# Reading a minibinder's interface with an Immunity protein 35 domain

The target, an Immunity protein 35 domain-containing protein from Flavobacteriales (possibly just one domain of it), has this sequence: MLTDKEMLEIAERFIRRVVDKSIEPMLYDNIIKKPYGNIYSFNSKESILTGNFNKSLVGNAPFLVEKETGRVVGFGTSGSLEDYLEAYENGTFTSALDTYWYPDEDRFDYK

The starting design is a 66-residue minibinder: SPPPDPEKLAKLLKAAEIMLEDIVKGNIQITFEKFVDRLKKLGFGFIDENPGYVEALQELFKSFQN

Computed backbone of the complex, before any changes:
Amino acid sequence: MLTDKEMLEIAERFIRRVVDKSIEPMLYDNIIKKPYGNIYSFNSKESILTGNFNKSLVGNAPFLVEKETGRVVGFGTSGSLEDYLEAYENGTFTSALDTYWYPDEDRFDYK
Amino acid sequence: SPPPDPEKLAKLLKAAEIMLEDIVKGNIQITFEKFVDRLKKLGFGFIDENPGYVEALQELFKSFQN
Repeated sequence: MLTDKEMLEIAERFIRRVVDKSIEPMLYDNIIKKPYGNIYSFNSKESILTGNFNKSLVGNAPFLVEKETGRVVGFGTSGSLEDYLEAYENGTFTSALDTYWYPDEDRFDYK
Repeated sequence: SPPPDPEKLAKLLKAAEIMLEDIVKGNIQITFEKFVDRLKKLGFGFIDENPGYVEALQELFKSFQN
């Protein structure tokens, strides 16, 4: 079982993995904590600190770091986070594309 | 200022939606300003002719944020 610190370290690696290298990403402070892991949101540091929409990221969906494994679960942008979490909790969550990231291997799984 | 051309606007918003899907699938996030710049390079240089085009793109992206 990962600690909050270990999950946060994975989350920090993930946002740097998925954001263009010229852009400094930053996690929002509003972490959603669940028994199965933590849900994070992010944007560019500049947009968070200044509110400048030109610096805002596009396509930056919330993601889960699983407490047991450290696997990252990317949620989609076309539904509400609440609906995605309900599906995940009920075992009905399905992804068409690139849902999972395995930090130890730096490997995406497209199931 | 004059309103944006409805036909150009519709084509722009469709292209923006397709490009956003490609960005999400590619797992490499970029800023809104770079996204607009890519649209211009794909033939949507008319974005600069009327501020209404950028404004519509901003509203589109606000509707996709949770």

The site consists largely of target loops. One stretch includes Val18, Val19 and Asp20, and another runs from Phe53 to Asn60, offering both backbone groups and the hydrophobic side chains of Phe53 and Val58. The binder lays its own loop, residues 27 to 31, against these stretches, while its first, second and fourth helices gather around target Val58.

Each round mutates the parent, meaning the best design so far. All structures, and all verdicts on whether binding rises, falls or holds, come from computation rather than measurement.

## Round 1: Val24 to Ala

Val24, in the binder's first helix, only grazes target Gly59. Does trimming it to alanine matter?

Result: The mutation is expected to hurt. Ala24 makes no lasting target contact, although binder Gln65 gains a hydrogen bond to target Asn43. Valine may fill useful space at the edge of the interface.

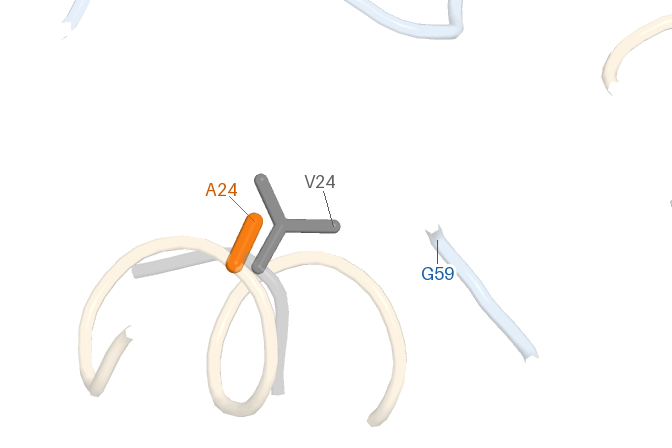
Val24 to Ala near target Gly59, with the old side chain in gray, the new one in orange and the target in blue. Here and below, any dashes link polar atoms that lie close in one sampled model; the text counts only contacts that most of the models share.

## Round 2: Lys25 to Gln

Next along the helix, Lys25 has no consistent contact with the target. What happens when neutral glutamine replaces it?

Result: The variant is a poorer predicted binder. Gln25 cannot be placed reliably in the model, so contacts offer no explanation.

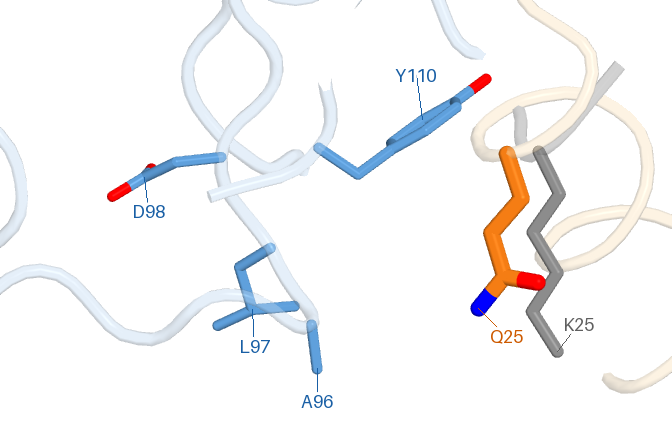
Lys25 to Gln, with target Ala96, Leu97, Asp98 and Tyr110.

## Round 3: Ile30 to Trp and Phe32 to Gln

In the binder loop, Ile30 shares a backbone hydrogen bond with target Val58. Phe32, in the second helix, rests against target Phe53, Asn54 and Val58 and pairs its backbone with that of Ser56. How does the site take a bulky tryptophan at 30 together with a polar glutamine at 32?

Result: The pair is predicted to diminish binding greatly. The placement of both new residues is uncertain. Crowding and lost hydrophobic packing are plausible causes, but neither mutation can be blamed alone.

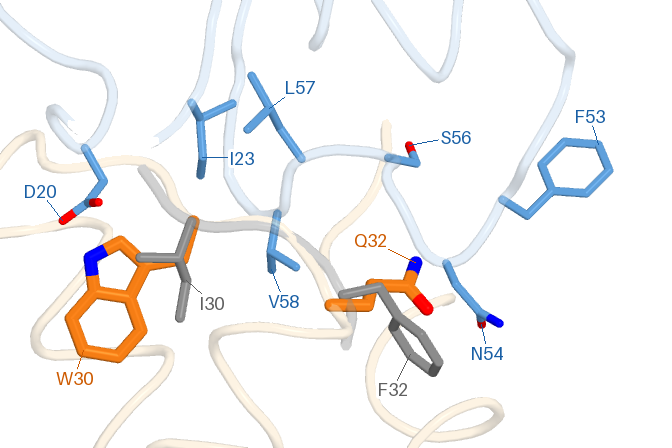
Ile30 to Trp and Phe32 to Gln, with target residues including Asp20, Ile23, Phe53 and Val58.

## Round 4: Phe61 to Asn

Phe61, in the binder's fourth helix, leans on target Val58. What follows if a small, polar asparagine takes its place?

Result: This is a far better predicted binder, and it becomes the parent. Asn61 still touches target Val58 and adds hydrogen bonds to the backbone of Leu57 and Gly59. Binder Gln65 gains bonds to target Asn60 and the Leu57 backbone, while the losses include a salt bridge from binder Lys34 to target Asp20. A smaller residue probably lets the helix settle more comfortably against the target loop.

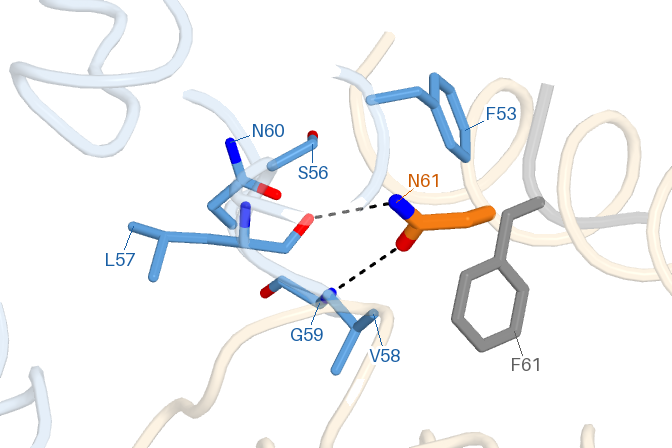
Phe61 to Asn, with target Phe53 and Ser56 through Asn60.

## Round 5: Gln29 to Pro

Gln29, in the binder loop, pairs its backbone with target Val18 and Asp20. It also touches target Val19, Phe42 and Asn60, and its side chain bonds to the backbone of Gly59 and Asn60. What does proline do here?

Result: Proline is expected to hurt badly. It nestles among much the same target residues, but the position's hydrogen bonds vanish, and binder Asn27 and Ile28 lose touch with target Phe108 and Asp20, respectively. With no backbone NH and a constrained ring, proline probably breaks the pairing between the chains.

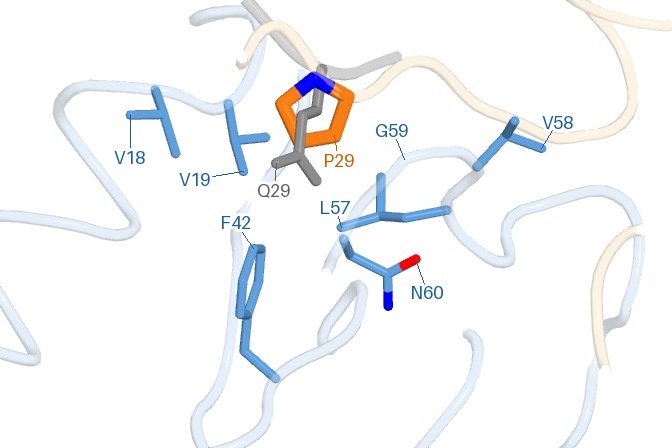
Gln29 to Pro, with target Val18, Val19, Phe42 and Leu57 through Asn60.

## Round 6: Phe35 to Asp

Phe35, in the binder's second helix, also lies against target Val58. How does aspartate fare in its place?

Result: The design is a much poorer predicted binder. Asp35 still reaches target Val58, but a charged group beside this nonpolar side chain likely pays a price for shedding water. The ring may also have supported the binder's own core.

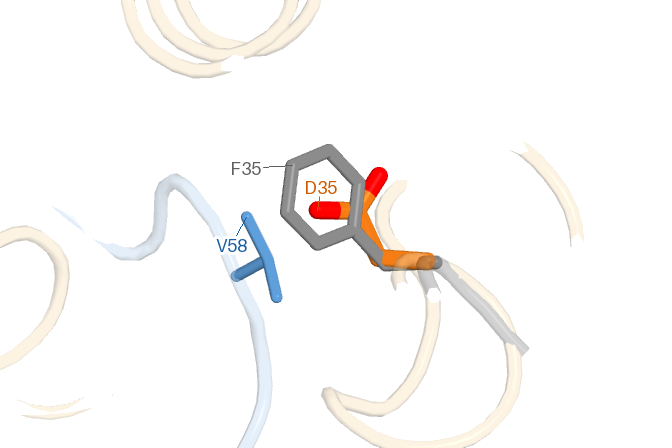
Phe35 to Asp, with target Val58.

## Round 7: Ile30 to Thr

Binder Ile30 meets target Val58 through a backbone hydrogen bond. Does it matter if the side chain becomes threonine, similarly branched but smaller and polar?

Result: The change is predicted to diminish binding. Thr30 keeps the hydrogen bond, so the contacts leave the loss unexplained. Perhaps isoleucine's nonpolar bulk helps hold the loop in shape.

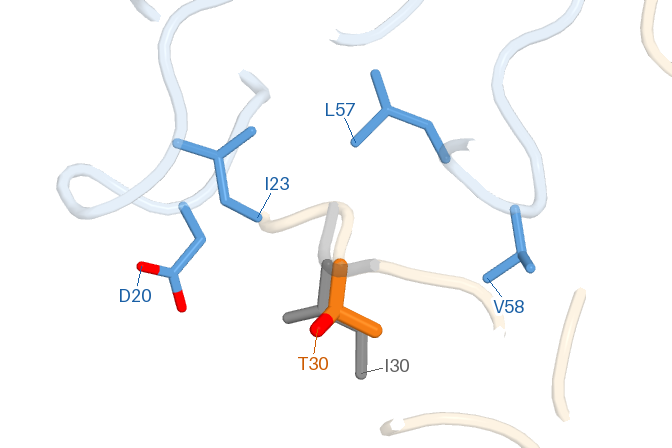
Ile30 to Thr, with target Asp20, Ile23, Leu57 and Val58.

## Round 8: Asn61 to Ile and Asn66 to Gln

Binder Asn61 touches target Val58 and bonds to the backbone of Leu57 and Gly59. Asn66, at the binder's tip, pairs its backbone with target Leu81. What comes of placing isoleucine at 61 and glutamine at 66?

Result: Together they are expected to help, and both enter the parent. Ile61 gives up the hydrogen bonds and sits against target Phe53 and Val58, while Gln66 merely brushes target Ser41, Pro62, Ser80 and Leu81. Binder Lys62 regains contact with target Phe53. The credit cannot be divided, but the outcome suggests that moderate size at 61 may matter more than hydrogen bonding.

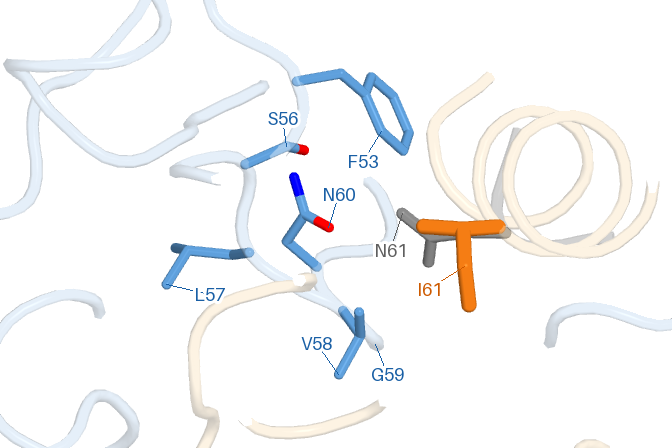
Asn61 to Ile, with target Phe53 and Ser56 through Asn60.

## Round 9: Gln58 to Lys

Binder Gln58, in the fourth helix, rests on target Phe53. Does a positively charged lysine change matters?

Result: Predicted binding is about the same, and the parent stays. Lys58 keeps that contact, probably because either side chain can lay its methylene groups against the ring.

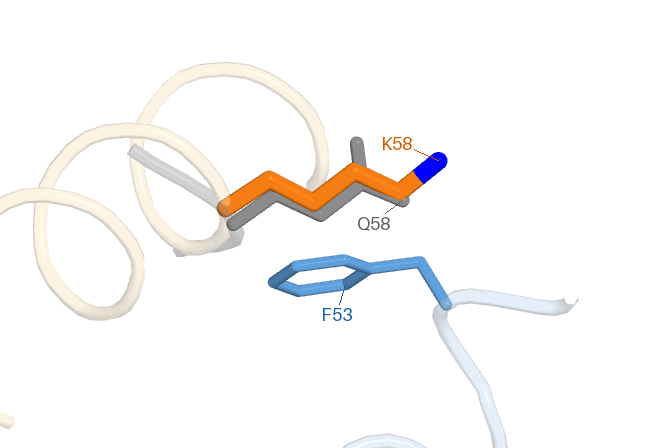
Gln58 to Lys, with target Phe53.

## Round 10: Phe32 to Val

Binder Phe32 touches target Phe53, Asn54 and Val58, with a backbone bond to Ser56. How does valine, hydrophobic but compact, compare?

Result: Valine is predicted to diminish binding sharply. It touches the same target residues and even adds a backbone bond to Asn54. Elsewhere, some contacts appear and others go, including those of binder Asn27 with target Phe108 and binder Phe64 with target Thr77. The binder may be shifting to fill the space the ring leaves.

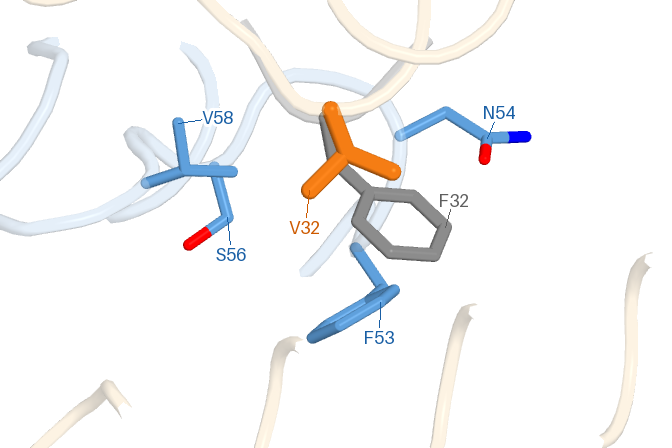
Phe32 to Val, with target Phe53, Asn54, Ser56 and Val58.

## Round 11: Gln29 to Pro

The parent now carries Ile61 and Gln66, and its Gln29 still bonds to the target backbone at Val18, Asp20, Gly59 and Asn60. How does proline fare in this setting?

Result: Again it gives a far poorer predicted binder. Pro29 contacts target Val18, Phe42, Leu57 and Asn60 without hydrogen bonding to them. The repeat suggests a local backbone problem that the changes at the binder's far end cannot offset.

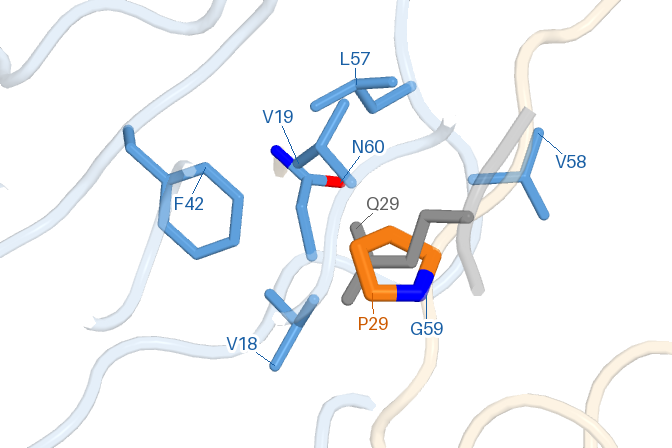
Gln29 to Pro, with target residues including Val18, Phe42, Leu57 and Asn60.

## Round 12: Gln29 to Pro and Phe64 to Tyr

Phe64, in the binder's fourth helix, lies against target Thr77, while binder Gln29 pairs with target Val18 and Asp20. What if tyrosine at 64 accompanies proline at 29?

Result: The combination is expected to hurt severely. Tyr64 reaches target Ser78 as well as Thr77, but Pro29 again lacks the backbone bonds. Given its earlier showings, proline is the likely cause, and tyrosine's own effect remains unknown.

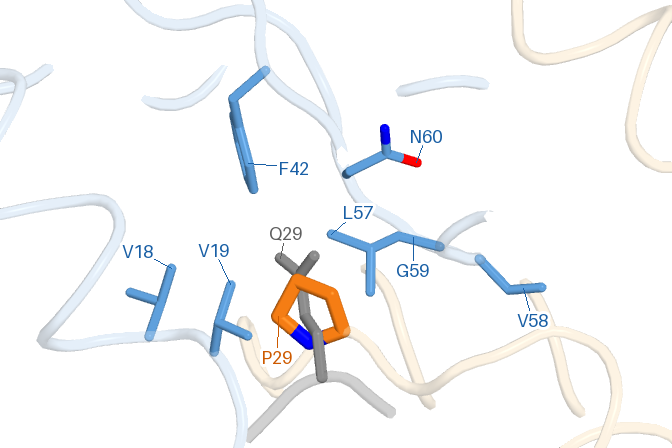
Gln29 to Pro, with target residues including Val18, Val19, Phe42 and Gly59.

## Round 13: Gln29 to Leu

Besides its backbone pairing, binder Gln29 touches target Val18, Val19 and Phe42 and directs its amide to the backbone of Gly59 and Asn60. What happens with leucine, similar in size but nonpolar?

Result: Leucine is predicted to boost binding and joins the parent. Leu29 loses the side-chain hydrogen bonds but keeps the packing and the backbone bonds to target Val18 and Asp20. The backbones of binder Ile28 and Lys25 gain bonds to target Val18 and Tyr110, respectively. This largely hydrophobic pocket seems to prefer a nonpolar occupant, provided the backbone can still pair, as it cannot with proline.

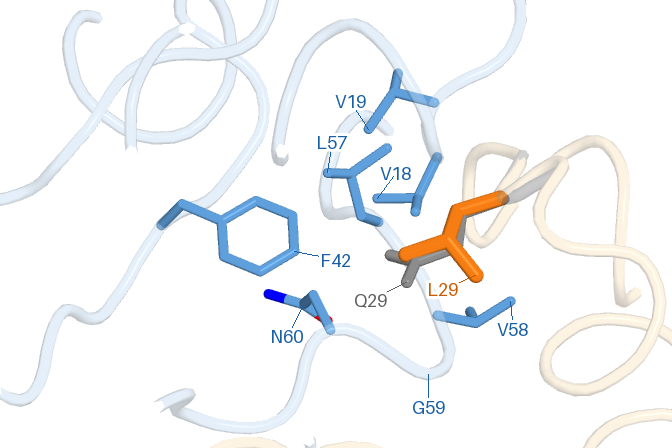
Gln29 to Leu, with target Val18, Val19, Phe42 and Leu57 through Asn60.

## Round 14: Phe32 to Asn

The ring of binder Phe32 still sits among target Phe53, Asn54 and Val58. What does asparagine, with its hydrogen-bonding amide, bring here?

Result: The variant is a much poorer predicted binder. Asn32 keeps those neighbours and adds bonds to the backbone of target Phe53 and Ser56, yet binder Ile61 and Lys62 lose contact with Phe53. Taken with valine, this suggests that the position needs a large hydrophobic ring more than extra hydrogen bonds.

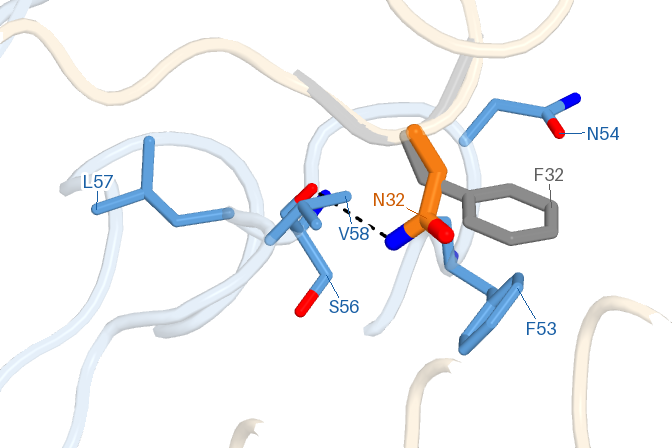
Phe32 to Asn, with target Phe53, Asn54 and Ser56 through Val58.

## Round 15: Ile28 to Leu

Ile28, in the binder loop, touches target Asp20 and shares a backbone bond with target Val18. Does switching to its isomer leucine make a difference?

Result: The swap is expected to be roughly neutral, and the parent keeps isoleucine. Leu28 makes the same contacts, so the exact branching probably matters little.

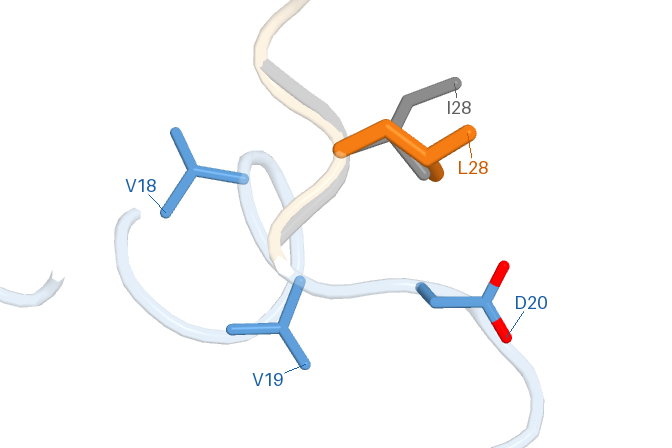
Ile28 to Leu, with target Val18, Val19 and Asp20.

## Round 16: Ile30 to Thr and Gln66 to Tyr

Binder Ile30 holds its backbone bond to target Val58, and binder Gln66 now rests on target Ser80. How do threonine at 30 and tyrosine at 66 perform together?

Result: The pair is predicted to diminish binding. Thr30 retains the bond, while Tyr66 lies against target Pro62, Ser80 and Leu81 and bonds to the backbone of Gly79 and Leu81. Threonine was unfavorable alone and may be responsible again, but tyrosine's contribution is not isolated.

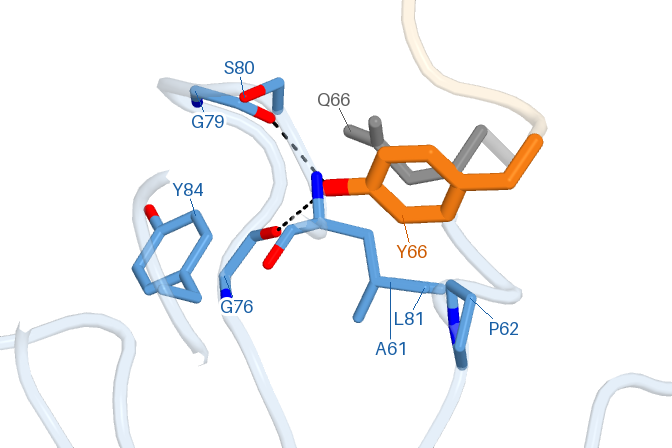
Gln66 to Tyr, with target residues including Pro62, Gly79, Ser80 and Leu81.

## Round 17: Glu21 to Met

Glu21, in the binder's first helix, touches target Leu97. What does a nonpolar methionine do there?

Result: Predicted binding is essentially unchanged, so the parent stands. Met21 finds no stable target contact, and binder Lys25 loses its bond to target Tyr110. These outlying contacts appear to contribute little.

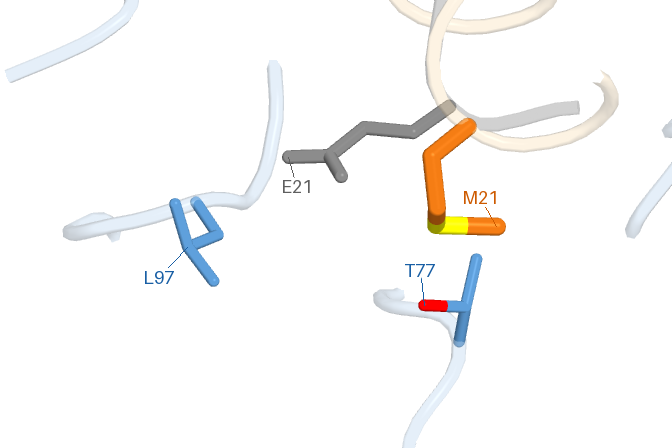
Glu21 to Met, with target Thr77 and Leu97.

## The final design

The best design carries Gln29 to Leu, Phe61 to Ile (by way of Asn) and Asn66 to Gln. It is a far better predicted binder than the start, and its interface is modelled with confidence.

Its sequence is: SPPPDPEKLAKLLKAAEIMLEDIVKGNILITFEKFVDRLKKLGFGFIDENPGYVEALQELIKSFQQ

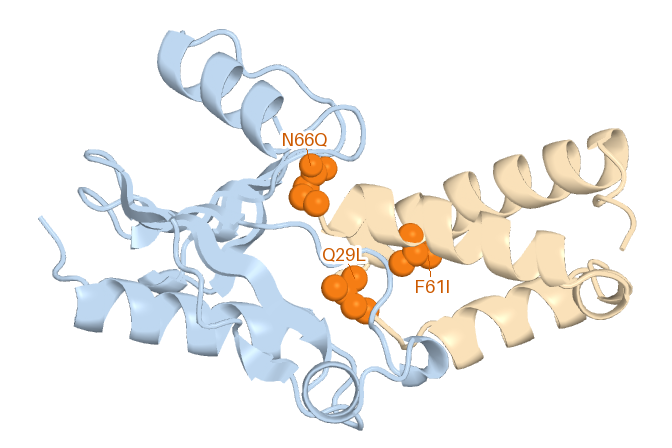
The whole final complex, with the target in pale blue, the binder in pale orange and the side chains that differ from the start as orange spheres.

## What does this target want from a binder?

The predictions favor a binder loop whose backbone, at positions 28 to 30, pairs with target Val18, Asp20 and Val58. Position 29 does best with leucine facing target Val18, Val19 and Phe42. Position 30 prefers isoleucine to threonine, while 28 accepts either isoleucine or leucine.

Around target Phe53 and Val58, the predictions favor hydrophobic side chains sized to their places: phenylalanine at binder positions 32 and 35, and something smaller, such as isoleucine, at 61, where polar asparagine also serves. Binder Val24 and Lys25 are worth keeping despite their sparse contacts, whereas positions 21 and 58 tolerate the substitutions tried.

The predictions argue against proline at binder position 29, smaller side chains at 32 and aspartate at 35. They also caution against judging a mutation by its new hydrogen bonds, since on this surface intact backbone pairing and well-fitted packing appear to matter more.